# Refining a minibinder against YfiN

An arginine stands on a helix of the target, the probable diguanylate cyclase YfiN from Roseburia, with a long, charged side chain able to donate several hydrogen bonds. Around it lie small residues, a hydrophobic patch on another helix, and loops.

Target sequence: MDDMTGLYSKNKLLETVEHMEPKERPVAVIYWDINQLKYVNDTFGHLYGDQLIAKIAGSIRAAVTSEETNAYRYGGDEFLMIIPDGTQEIAEDVIEKWRQVMKPIQKNSEIPVSASVGYAVGKYENIMELIEIADQRMYKDKQLRRQ

Starting binder, 74 residues: MSELEREIEELLEEIRESGEKLLEEGDPTPEELRALAYMILIEFQADNPESFREFREVKRRIDRIADAILAERQ

The two are predicted to dock like this:
Amino acid sequence: MDDMTGLYSKNKLLETVEHMEPKERPVAVIYWDINQLKYVNDTFGHLYGDQLIAKIAGSIRAAVTSEETNAYRYGGDEFLMIIPDGTQEIAEDVIEKWRQVMKPIQKNSEIPVSASVGYAVGKYENIMELIEIADQRMYKDKQLRRQ
Amino acid sequence: MSELEREIEELLEEIRESGEKLLEEGDPTPEELRALAYMILIEFQADNPESFREFREVKRRIDRIADAILAERQ
Repeated sequence: MDDMTGLYSKNKLLETVEHMEPKERPVAVIYWDINQLKYVNDTFGHLYGDQLIAKIAGSIRAAVTSEETNAYRYGGDEFLMIIPDGTQEIAEDVIEKWRQVMKPIQKNSEIPVSASVGYAVGKYENIMELIEIADQRMYKDKQLRRQ
Repeated sequence: MSELEREIEELLEEIRESGEKLLEEGDPTPEELRALAYMILIEFQADNPESFREFREVKRRIDRIADAILAERQ
């Protein structure tokens, strides 16, 4: 478990991926990347950078809607959610709930608090491909939002 | 009652009071009320990282508080 965020670690994610059964089970994957973490660290200091990370992680945890859905800190500024039996509708609903939680957080914050997001839907057997697709869609989202 | 448990009870009371005030002073959607409640939780956890172990249970209690507030809407 990641001590800063209380999310599962990347190692826990990789362990989970290795044991996913049954192979044909549907799944949704959501991928986030924190915007402007370097800017916040450089301008406001690392304490504020840590607060940014914690607030994004908390907002993701608040959007978790089922006991089988888990969220992971995939990197320093990257997060992943795996939703067993997830569909396009479920993934989009989670993202919309997450955006609603982000609104008051950003309004109340002295620093920019935002993240880019993308998702993919498929089967357990393709989970690593789905993670890659979600990452690519998150990157496209980052370009469209212009930070 | 432990110090963390006391802080969680104070957090839940803050959420109840803030939610009731929002309902009294505005016309929030259910989603807006829940977003306010979750923001309060998230800011608490940023200052109290060990509290993440109780996150799912605290969130369930917050959801019940939000439901109760919305049920009282006239």

The structures and effects described here come from a computational model and remain unverified by measurement.

That arginine is Arg61. At the start, the binder's second helix lays Ala35, Tyr38, Met39 and Ile42 across the target's helices, while Phe52 and Phe55 of its third helix meet Arg61. Each candidate is compared with the baseline, the best design so far, and only improvements are carried forward.

## E43N

With E43N applied, binding to the target is presumably maintained. Binder Glu43, on the second helix, hydrogen-bonds to target Asn108, whereas the shorter asparagine only grazes target Lys55. That bond therefore seems dispensable, and the baseline stays.

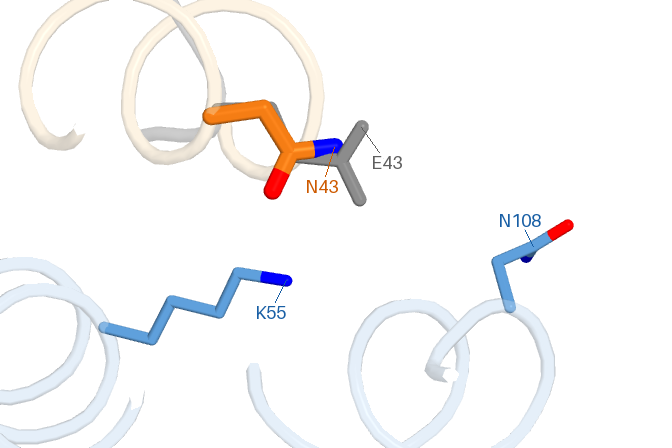
E43N beside target Lys55 and Asn108, with the old side chain gray, the new one orange and target residues blue. Here and below, any dashes link polar atoms that lie close in one sampled model; the text counts only contacts that most of the models share.

## E54Q

Our calculations indicate that E54Q is neutral toward complex formation. Neither glutamate nor glutamine at this third-helix position makes lasting contact with the target, which may be why removing the charge matters little.

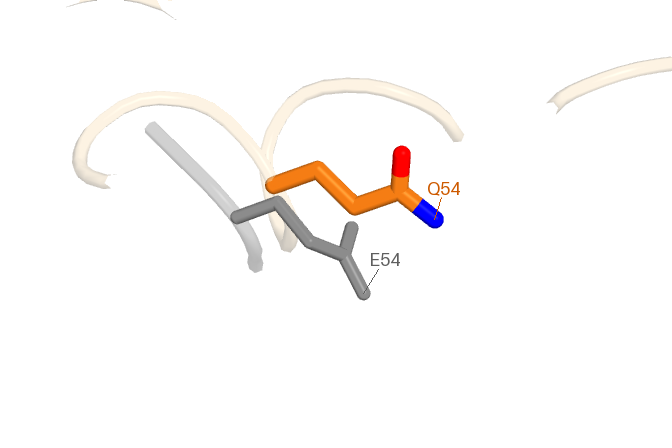
E54Q, with no target residue near enough to draw.

## Y38F+R56K

Introduced into the binder, Y38F+R56K compromises the predicted affinity. Binder Tyr38 rests against target Ala62 and Val101, and binder Arg56 brushes the loop around target Glu67. Both changes look conservative, but they remove a hydroxyl and a guanidinium group, and the model can no longer place the binder reliably. Either could be responsible.

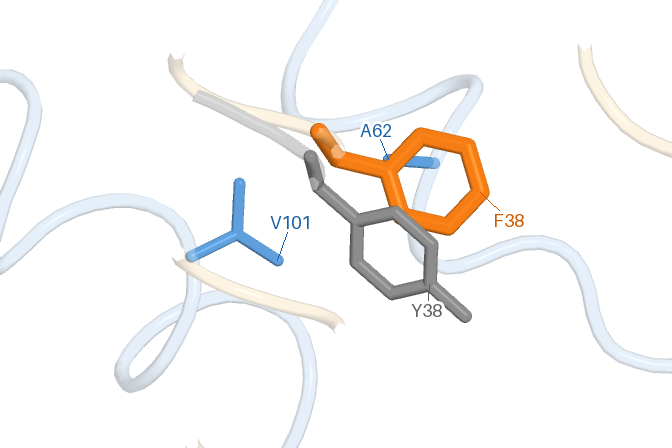
Y38F with target Ala62 and Val101.

## A35Q

According to the prediction, the A35Q variant binds far worse than the baseline. Binder Ala35 sits against target Pro104, and with glutamine there no dependable binding position emerges. The longer side chain may not fit where the helices meet.

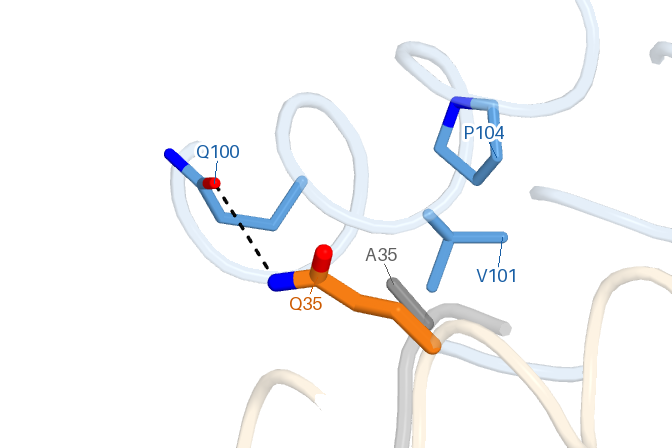
A35Q with target Gln100, Val101 and Pro104.

## I42S+A46W

The predicted effect of I42S+A46W on binding is strongly detrimental, leaving the complex's geometry uncertain. Binder Ile42 nestles among target Lys55, Gly58, Ser59 and Ile105, while binder Ala46 just reaches target Ala54. Serine could leave a cavity and tryptophan could crowd the helix, but these effects cannot be separated.

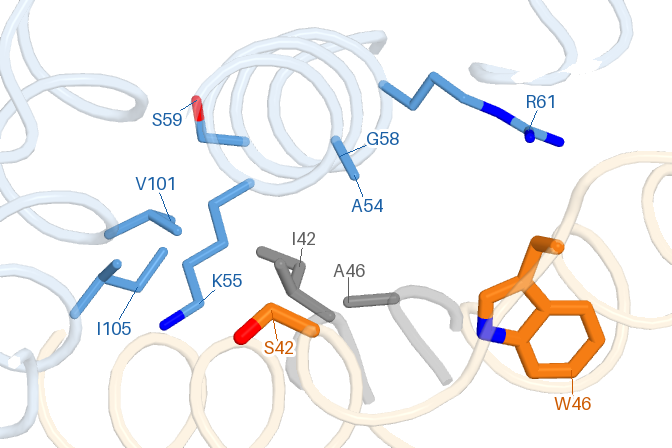
I42S+A46W laid onto the earlier design's pose, near target Ala54, Gly58, Arg61 and Ile105.

## E43R+F52L

Against the target, the E43R+F52L variant is predicted to perform far worse than the baseline, with no reliable docking. Binder Phe52 lies against target Met1 and Gly6 and makes a backbone hydrogen bond with Arg61. Leucine changes that side chain's shape, while binder Arg43 may bring positive charge near target Lys55. Neither is established as the cause.

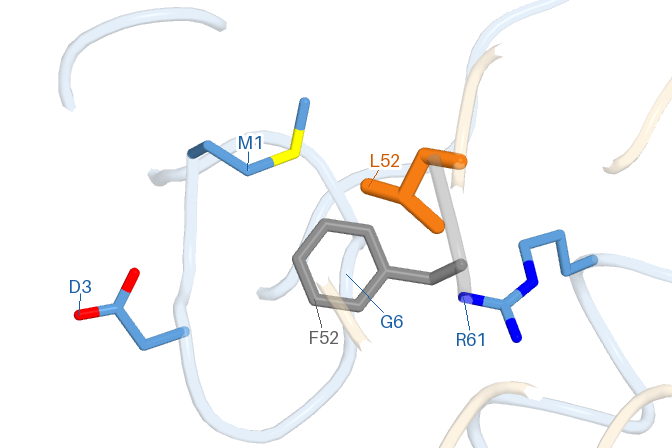
F52L with target Met1, Asp3, Gly6 and Arg61.

## R60Y

With R60Y applied, binding is presumably unchanged. Binder Arg60, on the third helix, forms a salt bridge with target Glu67, and tyrosine finds no lasting partner. Salt bridges exposed to water often contribute little, which may apply here.

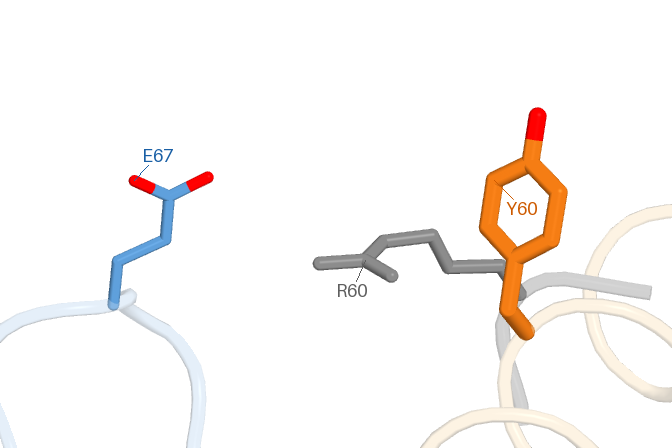
R60Y with target Glu67.

## F52W+F55L+R56L

Our calculations indicate that F52W+F55L+R56L disfavors complex formation and leaves the binder's placement unresolved. Three third-helix residues change together: the ring beside target Met1 and Gly6 grows, the ring against target Arg61 and Ala62 disappears, and a charge near the target's Glu67 loop is removed. Their individual costs are unknown.

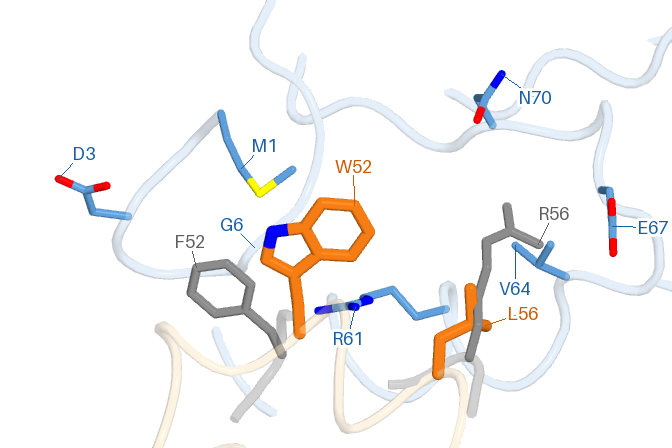
F52W and R56L laid onto the earlier design's pose, near target Met1, Gly6, Arg61 and Glu67.

## F52N

Introduced into the binder, F52N improves the predicted affinity. Asparagine gives up phenylalanine's contact with target Met1 but keeps the Arg61 backbone bond. It adds hydrogen bonds to Arg61 and the target's Met4 backbone, and touches target Thr5 and Gly6. Elsewhere, binder Asp47 gains a hydrogen bond to target Gln51.

A small amide probably suits this polar corner better than a hydrophobic group, since it can both donate and accept hydrogen bonds. This candidate becomes the baseline.

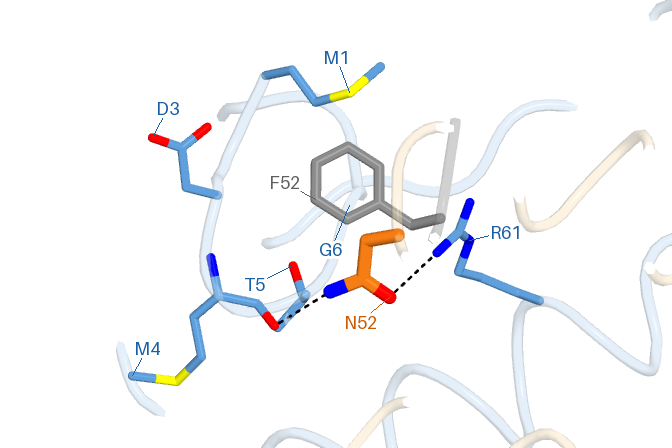
F52N with target Met1, Met4, Thr5, Gly6 and Arg61.

## I42M

According to the prediction, the I42M variant binds far worse than the baseline, and its position on the target is uncertain. Methionine is hydrophobic too, but longer and unbranched. The surface around target Gly58 and Ile105 appears to need isoleucine's compact shape as well as its greasiness.

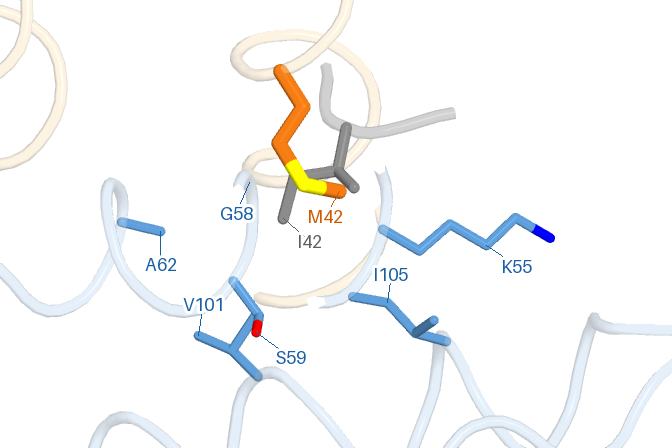
I42M with target Lys55, Gly58, Ser59 and Ile105.

## E7L+A35N+E50L

The predicted effect of E7L+A35N+E50L on binding is favorable. Binder Asn35 keeps alanine's contact with target Pro104 and adds target Val101, perhaps fitting where the longer glutamine does not. In the binder's loop, Leu50 makes a backbone hydrogen bond with Arg61, whereas Glu50 had no steady partner. Position 7, on the first helix, stays out of contact.

The surroundings shift too. Binder Gln45 now hydrogen-bonds to Arg61 and the target's Ala54 backbone, and binder Ser51 bonds to Arg61 through the backbone. Binder Tyr38 loses target Val101, and binder Asn52 loses target Met4 and Gly6. Closer engagement of Arg61 plausibly outweighs those losses, although no single change can take the credit. All three enter the baseline.

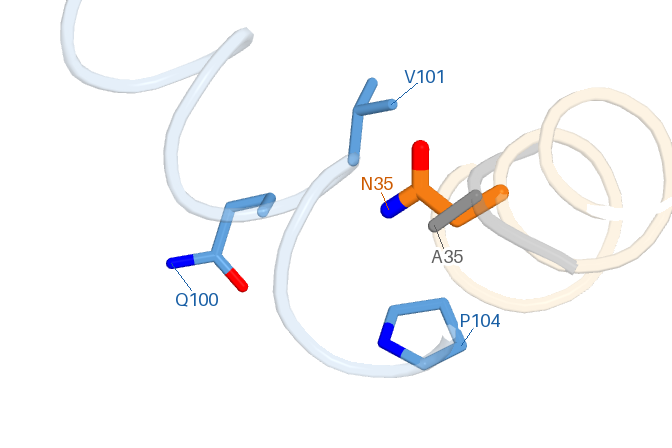
A35N with target Gln100, Val101 and Pro104.

## L50F

Against the target, the L50F variant is predicted to perform worse than the baseline. The backbone bond to Arg61 survives, and binder Arg56 gains one to the target's Thr69 backbone, but binder Gln45 loses its bond to Arg61. The ring may disturb the arrangement around that arginine.

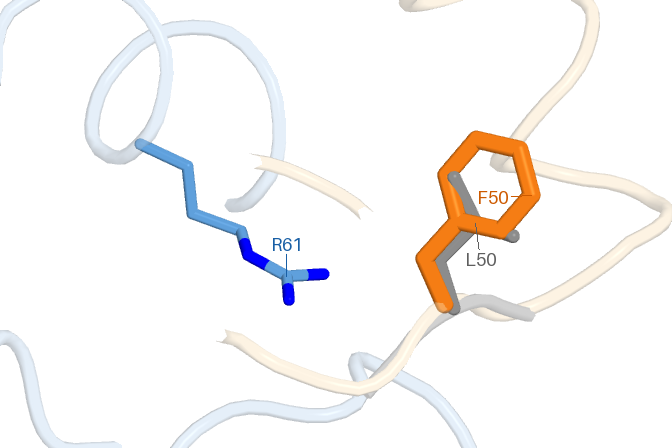
L50F with target Arg61.

## N35E+E43Y+K59E

With N35E+E43Y+K59E applied, binding is presumably much reduced, and no trustworthy complex emerges. Binder Glu35 would put a longer, charged group against target Val101 and Pro104. Tyrosine adds bulk at binder position 43, which in this baseline only skims target Lys55, and K59E reverses a charge beside target Ala62. Any of these could contribute.

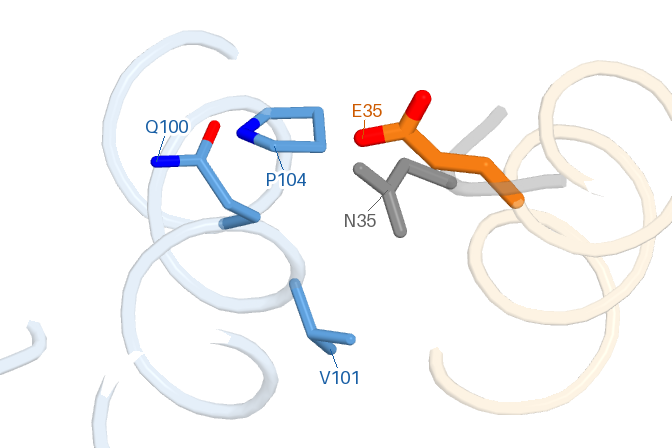
N35E with target Gln100, Val101 and Pro104.

## I42Y

Our calculations indicate that I42Y strongly disfavors complex formation, with the binder no longer reliably placed. Target Gly58, lacking a side chain, lets isoleucine approach the helix closely, and a large ring probably cannot fit there. Like methionine, tyrosine points to a strict shape requirement.

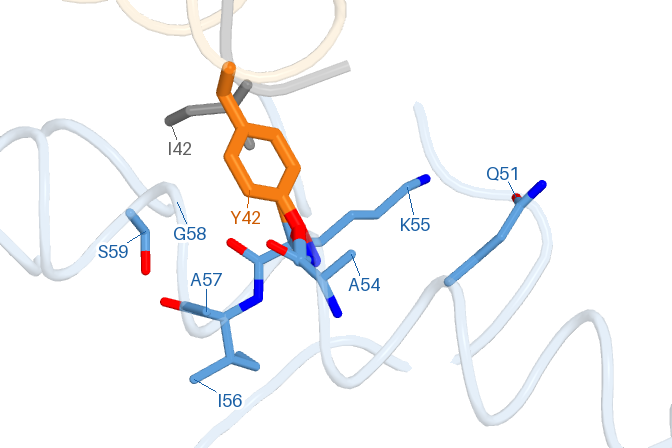
I42Y with target Ala54, Lys55, Gly58 and Ser59.

## P49E

Introduced into the binder, P49E severely compromises the predicted affinity. Binder Pro49 lightly touches target Asp3 and Met4, and glutamate grazes only Asp3. So small a contact difference does not explain the loss. Proline may brace the loop that meets Arg61, or the new charge may repel Asp3.

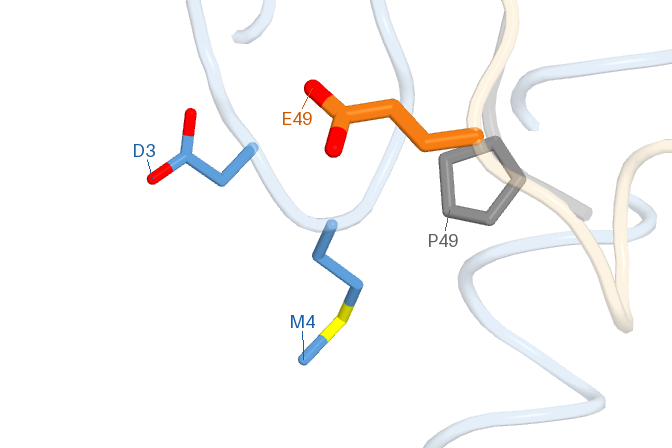
P49E with target Asp3 and Met4.

## Q45E+S51G+R60Y

According to the prediction, the Q45E+S51G+R60Y variant binds far worse than the baseline. Binder Glu45 forms a salt bridge with Arg61 but loses the bond to the target's Ala54 backbone, as a carboxylate cannot donate hydrogen bonds. Binder Gly51 keeps its backbone bond to Arg61 but may loosen the loop, and binder Asn52 gains a bond to the target's Gly6 backbone.

R60Y again removes the salt bridge to target Glu67. It was neutral alone in the starting design, so suspicion falls mainly on the other two changes.

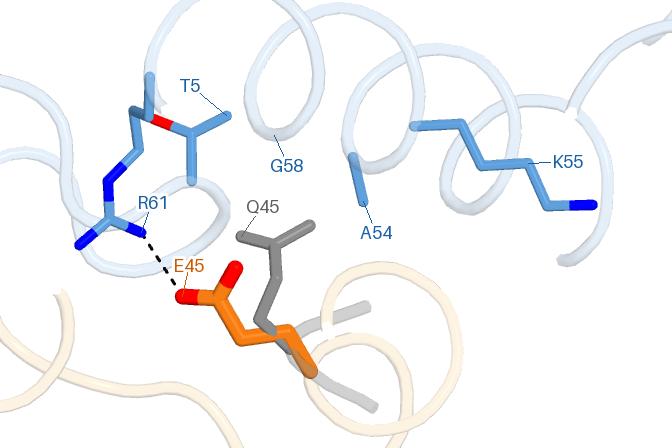
Q45E with target Ala54, Gly58 and Arg61.

## E43Q+E57A

The predicted effect of E43Q+E57A on binding is favorable. Where glutamate only skimmed target Lys55, binder Gln43 hydrogen-bonds to both Lys55 and target Gln51. Binder Arg56 also gains a bond to the target's Thr69 backbone. Glutamine offers a donor that glutamate lacks and more reach than asparagine, making it the likelier contributor. Binder position 57 has no steady contact before or after, though alanine could stabilize its helix. Both changes are kept.

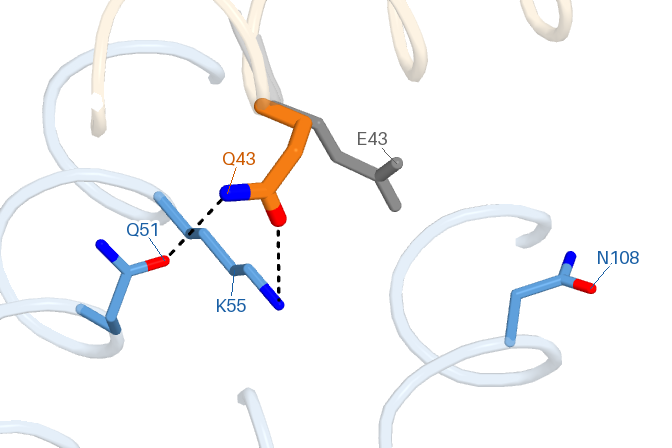
E43Q with target Gln51, Lys55 and Asn108.

## The resulting design

The best design carries E7L+A35N+E43Q+E50L+F52N+E57A. It is predicted to bind far better than the starting binder, with a confidently modelled interface.

Final sequence: MSELERLIEELLEEIRESGEKLLEEGDPTPEELRNLAYMILIQFQADNPLSNREFRAVKRRIDRIADAILAERQ

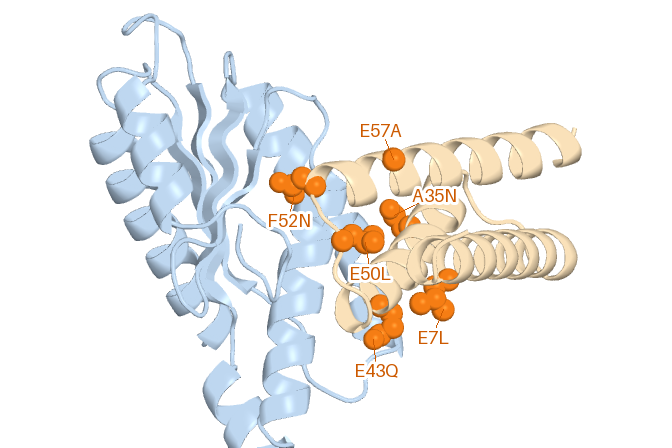
The final complex, with the target pale blue, the binder pale orange and side chains that differ from the start as orange spheres.

## What this target wants from a binder

The predictions favor surrounding target Arg61 with neutral hydrogen-bond partners: binder Gln45, Asn52 and the backbone at Leu50 and Ser51, with Phe55 alongside and Pro49 retained in the loop.

Along the second helix, they favor close fit. Binder Ile42 belongs against target Gly58 and Ile105, with Met39 by target Pro104, Tyr38 by target Ala62, and a short residue such as asparagine at 35. At the edges, binder Gln43 and Asp47 bond to target Gln51, Gln43 also reaches target Lys55, and binder Arg56 holds the target's backbone at Glu67 and Thr69.

The models argue against replacing binder Ile42 or Pro49, lengthening the side chain at 35, or placing a ring at 50. They give little reason to chase salt bridges, favoring instead well-fitted hydrophobic groups and amides that reach their partners.